Student: How does a nanobody hold on to a site where greasy side chains lie among charged ones, beside a strand whose backbone offers hydrogen bonds? The target is a bacterial Gfo/Idh/MocA-like oxidoreductase N-terminal domain-containing protein.

Target sequence: MMFTYNNFGQIQIGRELYQHDVVLNNKIVERRQKKKSKPLRAQFGHTPLGPKENIPWDCTELVIGTGYYGRLPITEAVIHEAEQRGITLKIMKTAEASKYLSESTTDANAVLHVTC

Starting nanobody: DVQLVESGGGLVQPGGSLRLSCAASGFTDSSYTMGWFRQAPGKEREFIGAIYGAGRITYYADSEQGRFTISRDNSKNTLYLQMNSLRPEDTAVYYCAKGRKGKFVPYTEEDFDYWGQGTLVTVSS

Predicted complex (target, then binder):
Amino acid sequence: MMFTYNNFGQIQIGRELYQHDVVLNNKIVERRQKKKSKPLRAQFGHTPLGPKENIPWDCTELVIGTGYYGRLPITEAVIHEAEQRGITLKIMKTAEASKYLSESTTDANAVLHVTC
Amino acid sequence: DVQLVESGGGLVQPGGSLRLSCAASGFTDSSYTMGWFRQAPGKEREFIGAIYGAGRITYYADSEQGRFTISRDNSKNTLYLQMNSLRPEDTAVYYCAKGRKGKFVPYTEEDFDYWGQGTLVTVSS
């Protein structure tokens, strides 16, 4: 599966172009439920990745793409959940995440932020 | 009494590799954040990346474009920074740091309470 992130605000996954944040859940692309984290925006300055979203926890490896500028905050609750589940969590800018996921031989899940 | 001691710095040619170590002692918790920073002459200290918990959770700044890898050996309480494809602009004093567990990301200097004295890396012909 090829991930291409060349332009702010959009990501190509395989043959499909997405103009919103996405979740990769066992090779299925879903829209990130970002709205569930909007109540936390004031606290972080950005809408963070919060624990009530559709984070695809059924994996051994989860990759988080933090945006074009790497500005996506990740709540403490998400970090603790990853630790409790014993999964590998890798956090990087979305351009690096796209390269990692395209080159990876593992069945990693992902949350990919495509704007800031 | 937390102590962090960096080692492994030195002179290396462009394109070379170097592995830095940070020996950590003076605490019994296994669930904490460790990070690497660097400071080039005349510049602000720059975040490289962090590792949390048992070593399964990693966070990287993008300045190295995938050339650096953070890992840890829990049996030795040692943090590592593997640096590949080194460039003259990687010349800096490299610091390891320890912070509170459970910190949200992204990280800043203020998230780290304890600092090593640093190890100098010089990348030059």

Tutor: The structures and the effects on binding are all computed, and none has been tested experimentally. Numbering runs sequentially along each chain, with no antibody scheme. At the start, the binder's CDR2 and adjoining framework pair with the backbone of target strand residues Leu89 and Ile91. Binder Tyr52 and Ile57 rest against the target helix at Ile79 and Glu83, and binder Asp62 forms a salt bridge with target Lys93.

Student: Does the binder mutation Tyr59Trp in CDR2 improve binding, or is it a liability?

Tutor: It improves predicted binding and becomes the current lead. Tyrosine lies against target Ile91, while tryptophan also reaches Ile79, so the larger ring plausibly covers more hydrophobic surface. Elsewhere, the backbone of binder Ala54 gains a hydrogen bond to target Glu83, and binder Phe104 meets target Glu76.

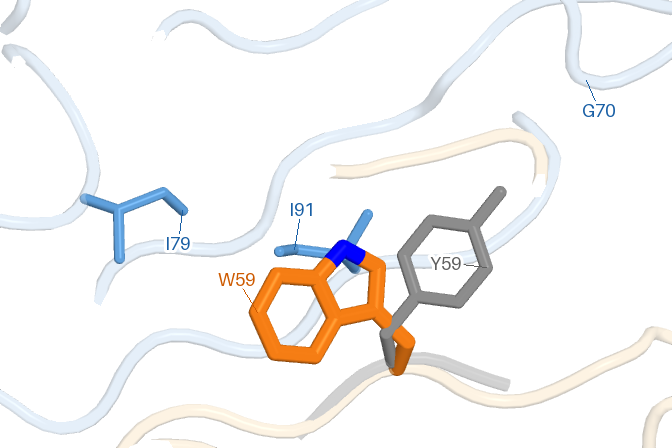
Binder Tyr59Trp, with the old side chain in gray, the new one in orange, and target Gly70, Ile79 and Ile91 in blue. Dashes in these pictures mark polar contacts in a single prediction; only those that persist from model to model count as bonds in the text.

Student: How is the thermodynamic favorability of binding affected by Trp59Lys?

Tutor: It is predicted to fall sharply, so tryptophan stays. The model finds no convincing placement for this variant. Lysine probably suits target Ile79 and Ile91 poorly because it replaces a broad ring with a thin, charged chain.

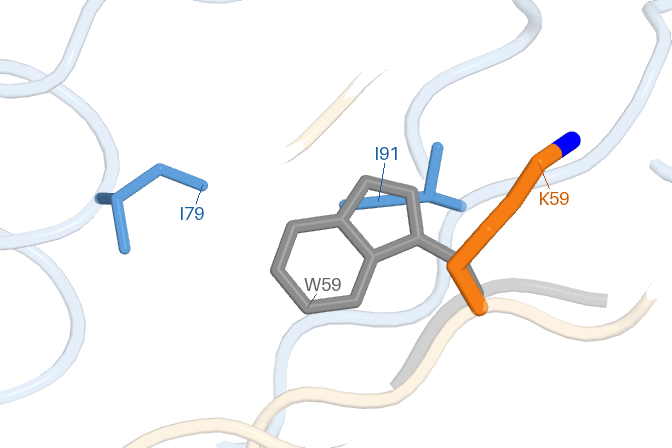
Binder Trp59Lys beside target Ile79 and Ile91.

Student: In which direction does Pro106Gln in CDR3 push binding?

Tutor: Steeply downward, by prediction, and proline stays. It only grazes target Gly70, yet with glutamine the bound arrangement becomes uncertain. That contact explains little, though proline's rigid ring may help shape the loop.

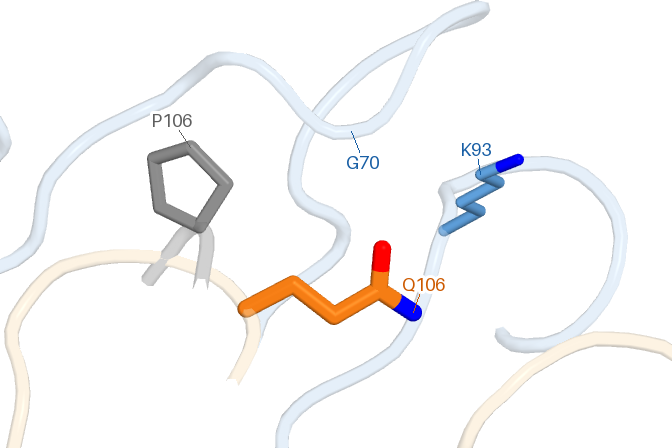
Binder Pro106Gln with target Gly70 and Lys93.

Student: Is Phe104Asn, also in CDR3, a gain, a loss or neutral?

Tutor: A predicted loss, so the current lead stands. Phenylalanine nestles against target Ile74, Glu76 and Ile79 and shares a backbone hydrogen bond with Ile74. Asparagine instead meets target Phe44 and Pro73. Binder Trp59 also loses target Ile79, and binder Tyr60 loses its backbone bond to target Ile91, suggesting that the ring helps seat CDR2 as well.

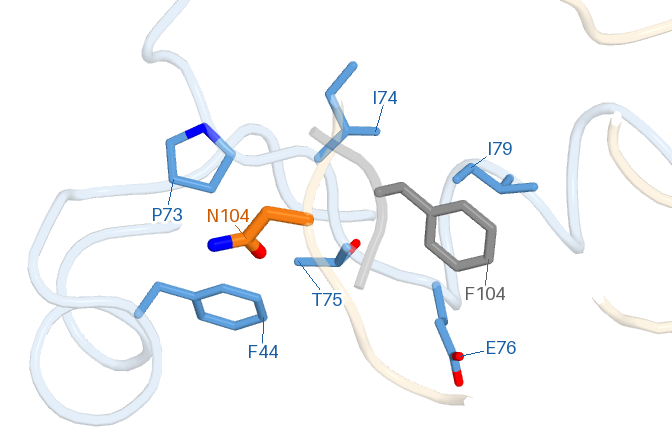
Binder Phe104Asn among target Phe44, Pro73, Ile74, Glu76 and Ile79.

Student: Would Phe104Leu be preferred over the current lead?

Tutor: No, the current lead is expected to bind far better. Leucine yields no reliable complex, so its contacts are unknown. Alongside the asparagine result, this suggests that the patch around target Ile74 and Ile79 needs the ring's size or flatness as well as its greasiness.

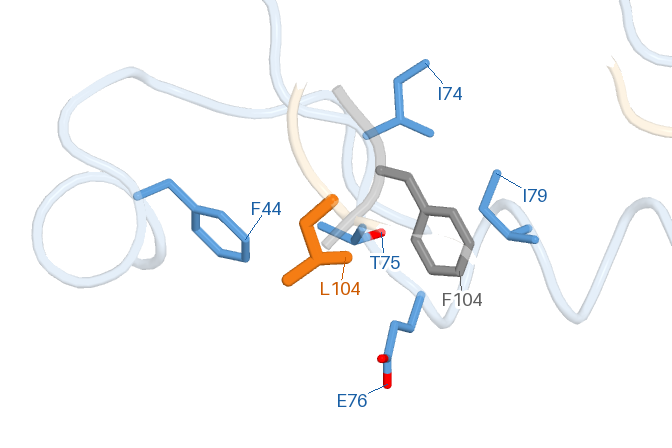
Binder Phe104Leu among target Phe44, Ile74, Glu76 and Ile79.

Student: Does Gly53Ala in CDR2 help binding, or is it a liability?

Tutor: It's a predicted liability and is dropped. Both residues merely brush target Glu83, but binder Ala54 loses its hydrogen bond there, and binder Phe104 trades target Ile79 for Phe44. Binder Asp62 no longer sits near the like charge of target Glu96, which apparently fails to compensate. The added methyl may disturb the loop's shape.

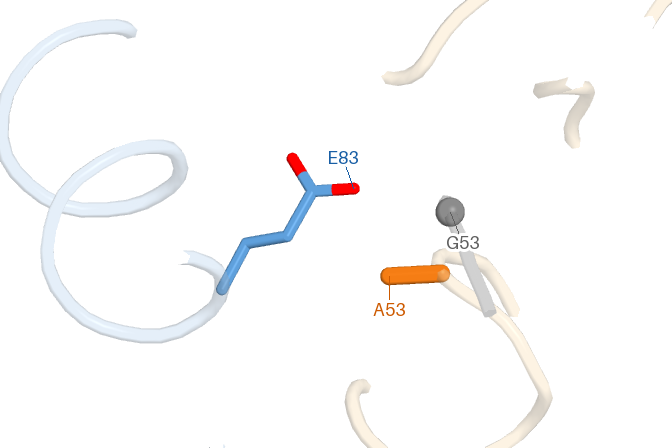
Binder Gly53Ala near target Glu83.

Student: What does Tyr52Gln, next door, do to the favorability of binding?

Tutor: It drops greatly in the prediction, so tyrosine remains. Its ring leans on target Ile79 and Glu83, whereas the glutamine variant cannot be placed with confidence. A flexible amide is probably a poor substitute for that broad surface against the helix.

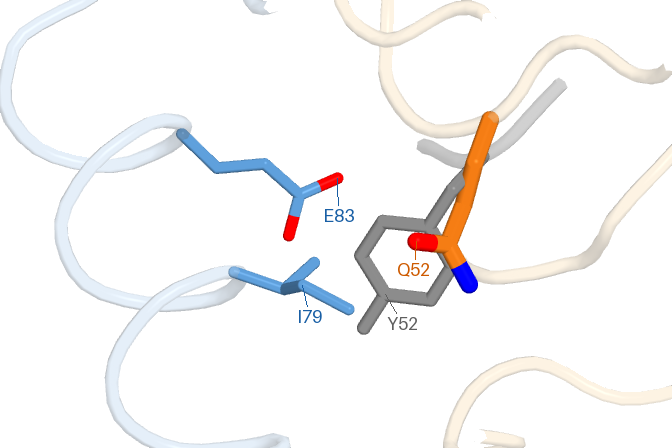
Binder Tyr52Gln beside target Ile79 and Glu83.

Student: Which way does Gly102Arg in CDR3 move binding?

Tutor: Far downward in the model, and glycine is kept. It makes only light contact with target Glu76. Arginine might seem a natural partner for that acid, but no dependable complex emerges. The loop may need glycine's smallness or backbone freedom.

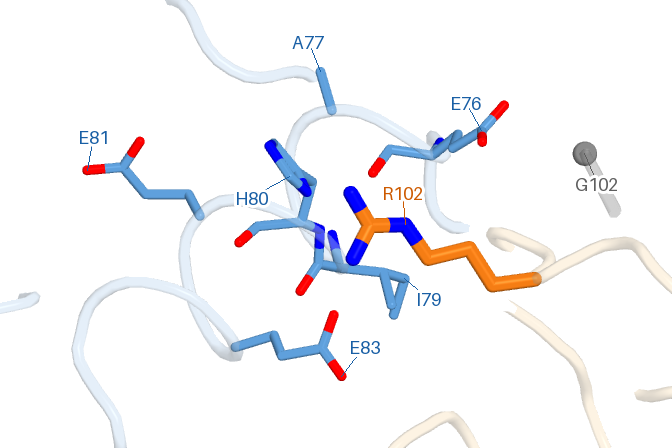
Binder Gly102Arg laid onto the earlier design's pose, with target Glu76, Ile79, His80 and Glu83.

Student: How would you label Arg56Tyr in CDR2: gain, loss or neutral?

Tutor: A large predicted loss, so arginine stays. It lies along target Gly86 and Ile87, hydrogen-bonds to the Gly86 backbone, and pairs its own backbone with target Leu89. The tyrosine variant has no trustworthy bound structure. Perhaps a stiff ring cannot reproduce arginine's flexible reach.

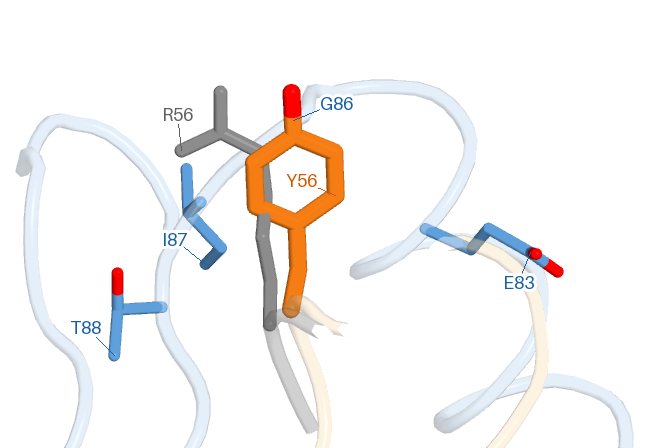
Binder Arg56Tyr with target Glu83, Gly86, Ile87 and Thr88.

Student: Would Gly53Asp engage the target better than the current lead?

Tutor: No, the current lead is predicted to bind far better. Glycine skims target Glu83, and aspartate leaves the binding geometry unresolved. Since alanine also does worse, a side chain may itself be unwelcome here, with repulsion from Glu83 possibly adding to the cost.

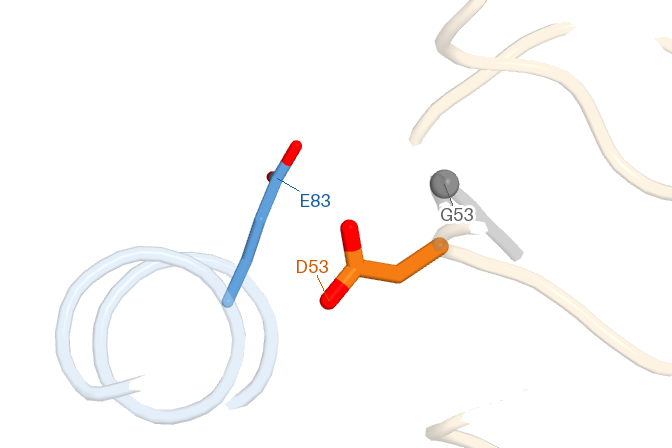
Binder Gly53Asp near target Glu83.

Student: Is Ile57Met in CDR2 an improvement or a liability?

Tutor: A severe liability by prediction, so it is set aside. Isoleucine fits between target helix and strand, touching Ile79, Glu83 and Leu89. Methionine is also hydrophobic but gives no credible placement, which suggests that the compact, branched shape matters.

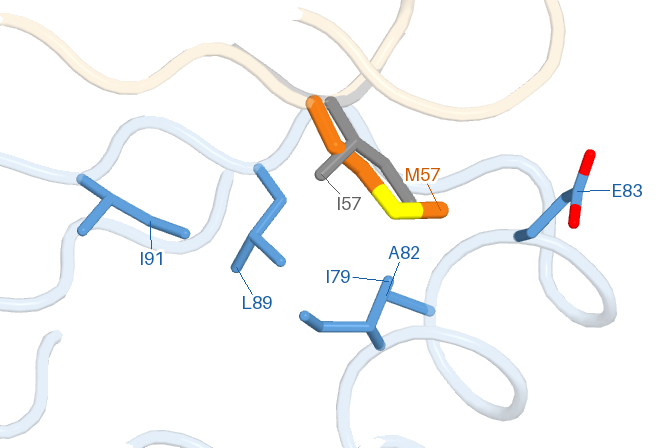
Binder Ile57Met among target Ile79, Ala82, Glu83, Leu89 and Ile91.

Student: How does the favorability of binding respond to Ile57Trp?

Tutor: Computed favorability falls a long way, and isoleucine stays. No well-defined complex replaces its packing against target Ile79, Glu83 and Leu89. The indole that suits binder position 59 may be too bulky here.

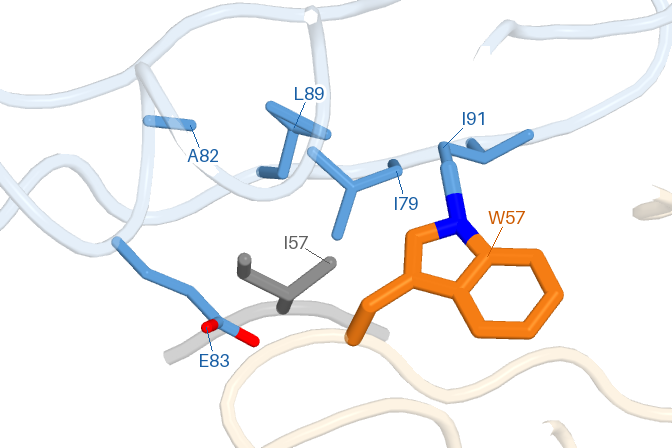
Binder Ile57Trp among target Ile79, Ala82, Glu83, Leu89 and Ile91.

Student: In which direction does Asp29Phe in CDR1 push binding?

Tutor: Upward, by prediction, so it joins Trp59 in the current lead. Neither aspartate nor phenylalanine contacts the target consistently. Elsewhere, binder Pro106 gains contact with target Arg71, while binder Val105 loses target Ile74. An indirect effect on CDR3 is possible, but the contacts don't explain the gain.

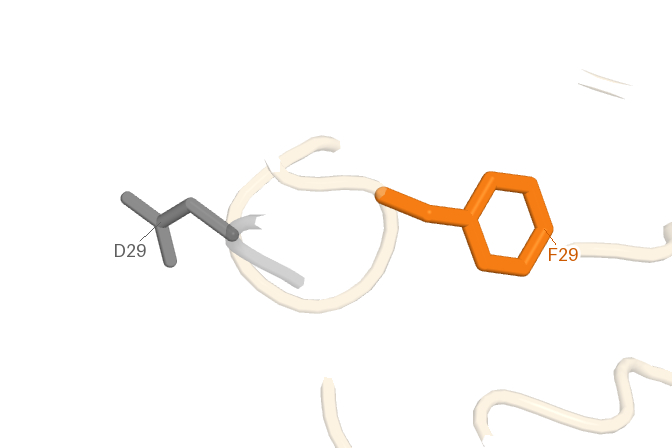
Binder Asp29Phe, with the old binder laid onto the new pose and no target residue close enough to draw.

Student: Does Ile57Ser count as a gain, a loss or neutral?

Tutor: A heavy predicted loss, leaving the current lead unchanged. The model cannot settle on a bound arrangement. Small, polar serine probably cannot cover target Ile79 and Leu89 as isoleucine does. With methionine and tryptophan also faring badly, both shape and hydrophobicity seem to count.

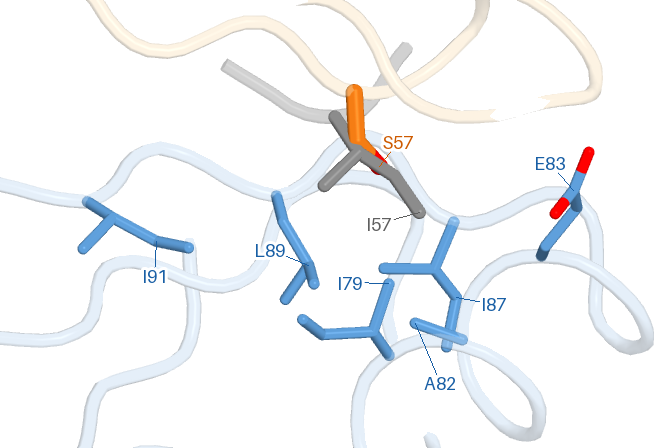
Binder Ile57Ser among target Ile79, Glu83, Ile87, Leu89 and Ile91.

Student: Would Val105Gly in CDR3 be preferred over the current lead?

Tutor: Yes, it is predicted to bind better and is carried forward. Valine has no persistent target contact in that lead, while glycine lightly meets target Leu72, Pro73 and Ile74, and the binder shifts. Binder Tyr52 gains packing against target Glu76 and Glu83, and binder Trp59 reaches target Thr66. In exchange, binder Ala54 loses its bond to target Glu83, and binder Arg56 no longer rests on target Gly86 and Ile87. Removing the side chain may let the nanobody settle more comfortably.

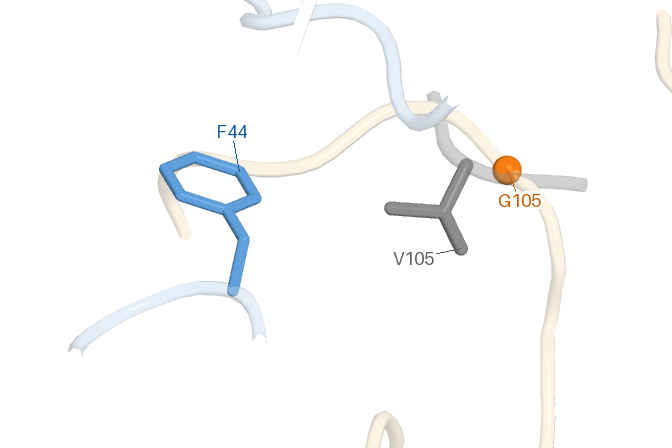
Binder Val105Gly with target Phe44.

Student: Does Lys103Ile in CDR3 improve binding, or is it a liability?

Tutor: It's a major predicted liability, so lysine stays. Lysine lies against target Phe44, while the isoleucine variant lacks a reliable placement. A long chain may be able to touch the ring while keeping its charge in water, whereas a short, branched one could distort the loop.

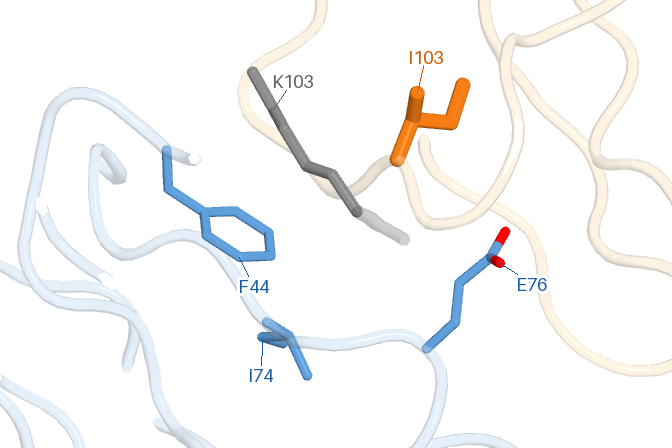
Binder Lys103Ile laid onto the earlier design's pose, with target Phe44, Ile74 and Glu76.

Student: Which design comes out best across the trials?

Tutor: The one carrying Asp29Phe, Tyr59Trp and Val105Gly, which is predicted to bind far better than the start and has a confidently modeled interface.

Final nanobody: DVQLVESGGGLVQPGGSLRLSCAASGFTFSSYTMGWFRQAPGKEREFIGAIYGAGRITWYADSEQGRFTISRDNSKNTLYLQMNSLRPEDTAVYYCAKGRKGKFGPYTEEDFDYWGQGTLVTVSS

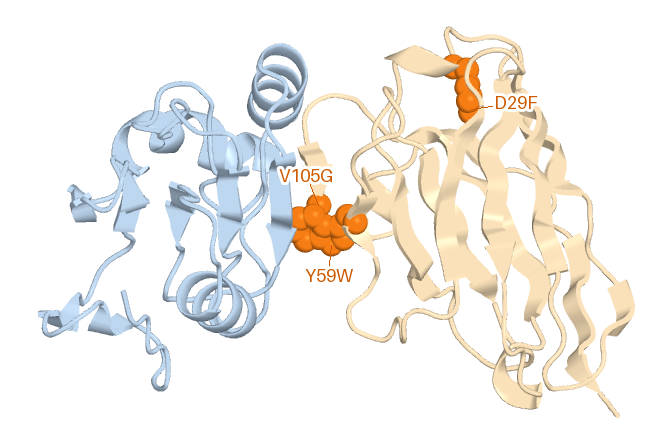
The whole final complex, with the target in pale blue, the binder in pale orange, and side chains that differ from the start as orange spheres.

Student: What does this target want from a binder?

Tutor: The predictions favor closely fitted aromatic and branched side chains against its helix and strand. In the final complex, binder Tyr52 covers target Glu76, Ile79 and Glu83, and binder Ile57 meets target Glu83 and Leu89. Binder Trp59 lies against target Thr66 and Ile91, and binder Phe104 against target Ile79 and Ile91.

Around that core, the backbones of binder Gly102 and Phe104 hydrogen-bond to target Glu76 and Ile74, respectively. Binder Lys103 rests on target Phe44, binder Pro106 meets target Arg71 and Pro73, and binder Asp62 keeps its salt bridge to target Lys93.

The predictions also favor glycine at binder positions 53, 102 and 105 and, for unclear reasons, phenylalanine at 29. They prefer arginine to tyrosine at 56, at least before the binder shifts. They argue against putting polar side chains in the core, enlarging those loop glycines, or assuming that one hydrophobic residue can stand in for another.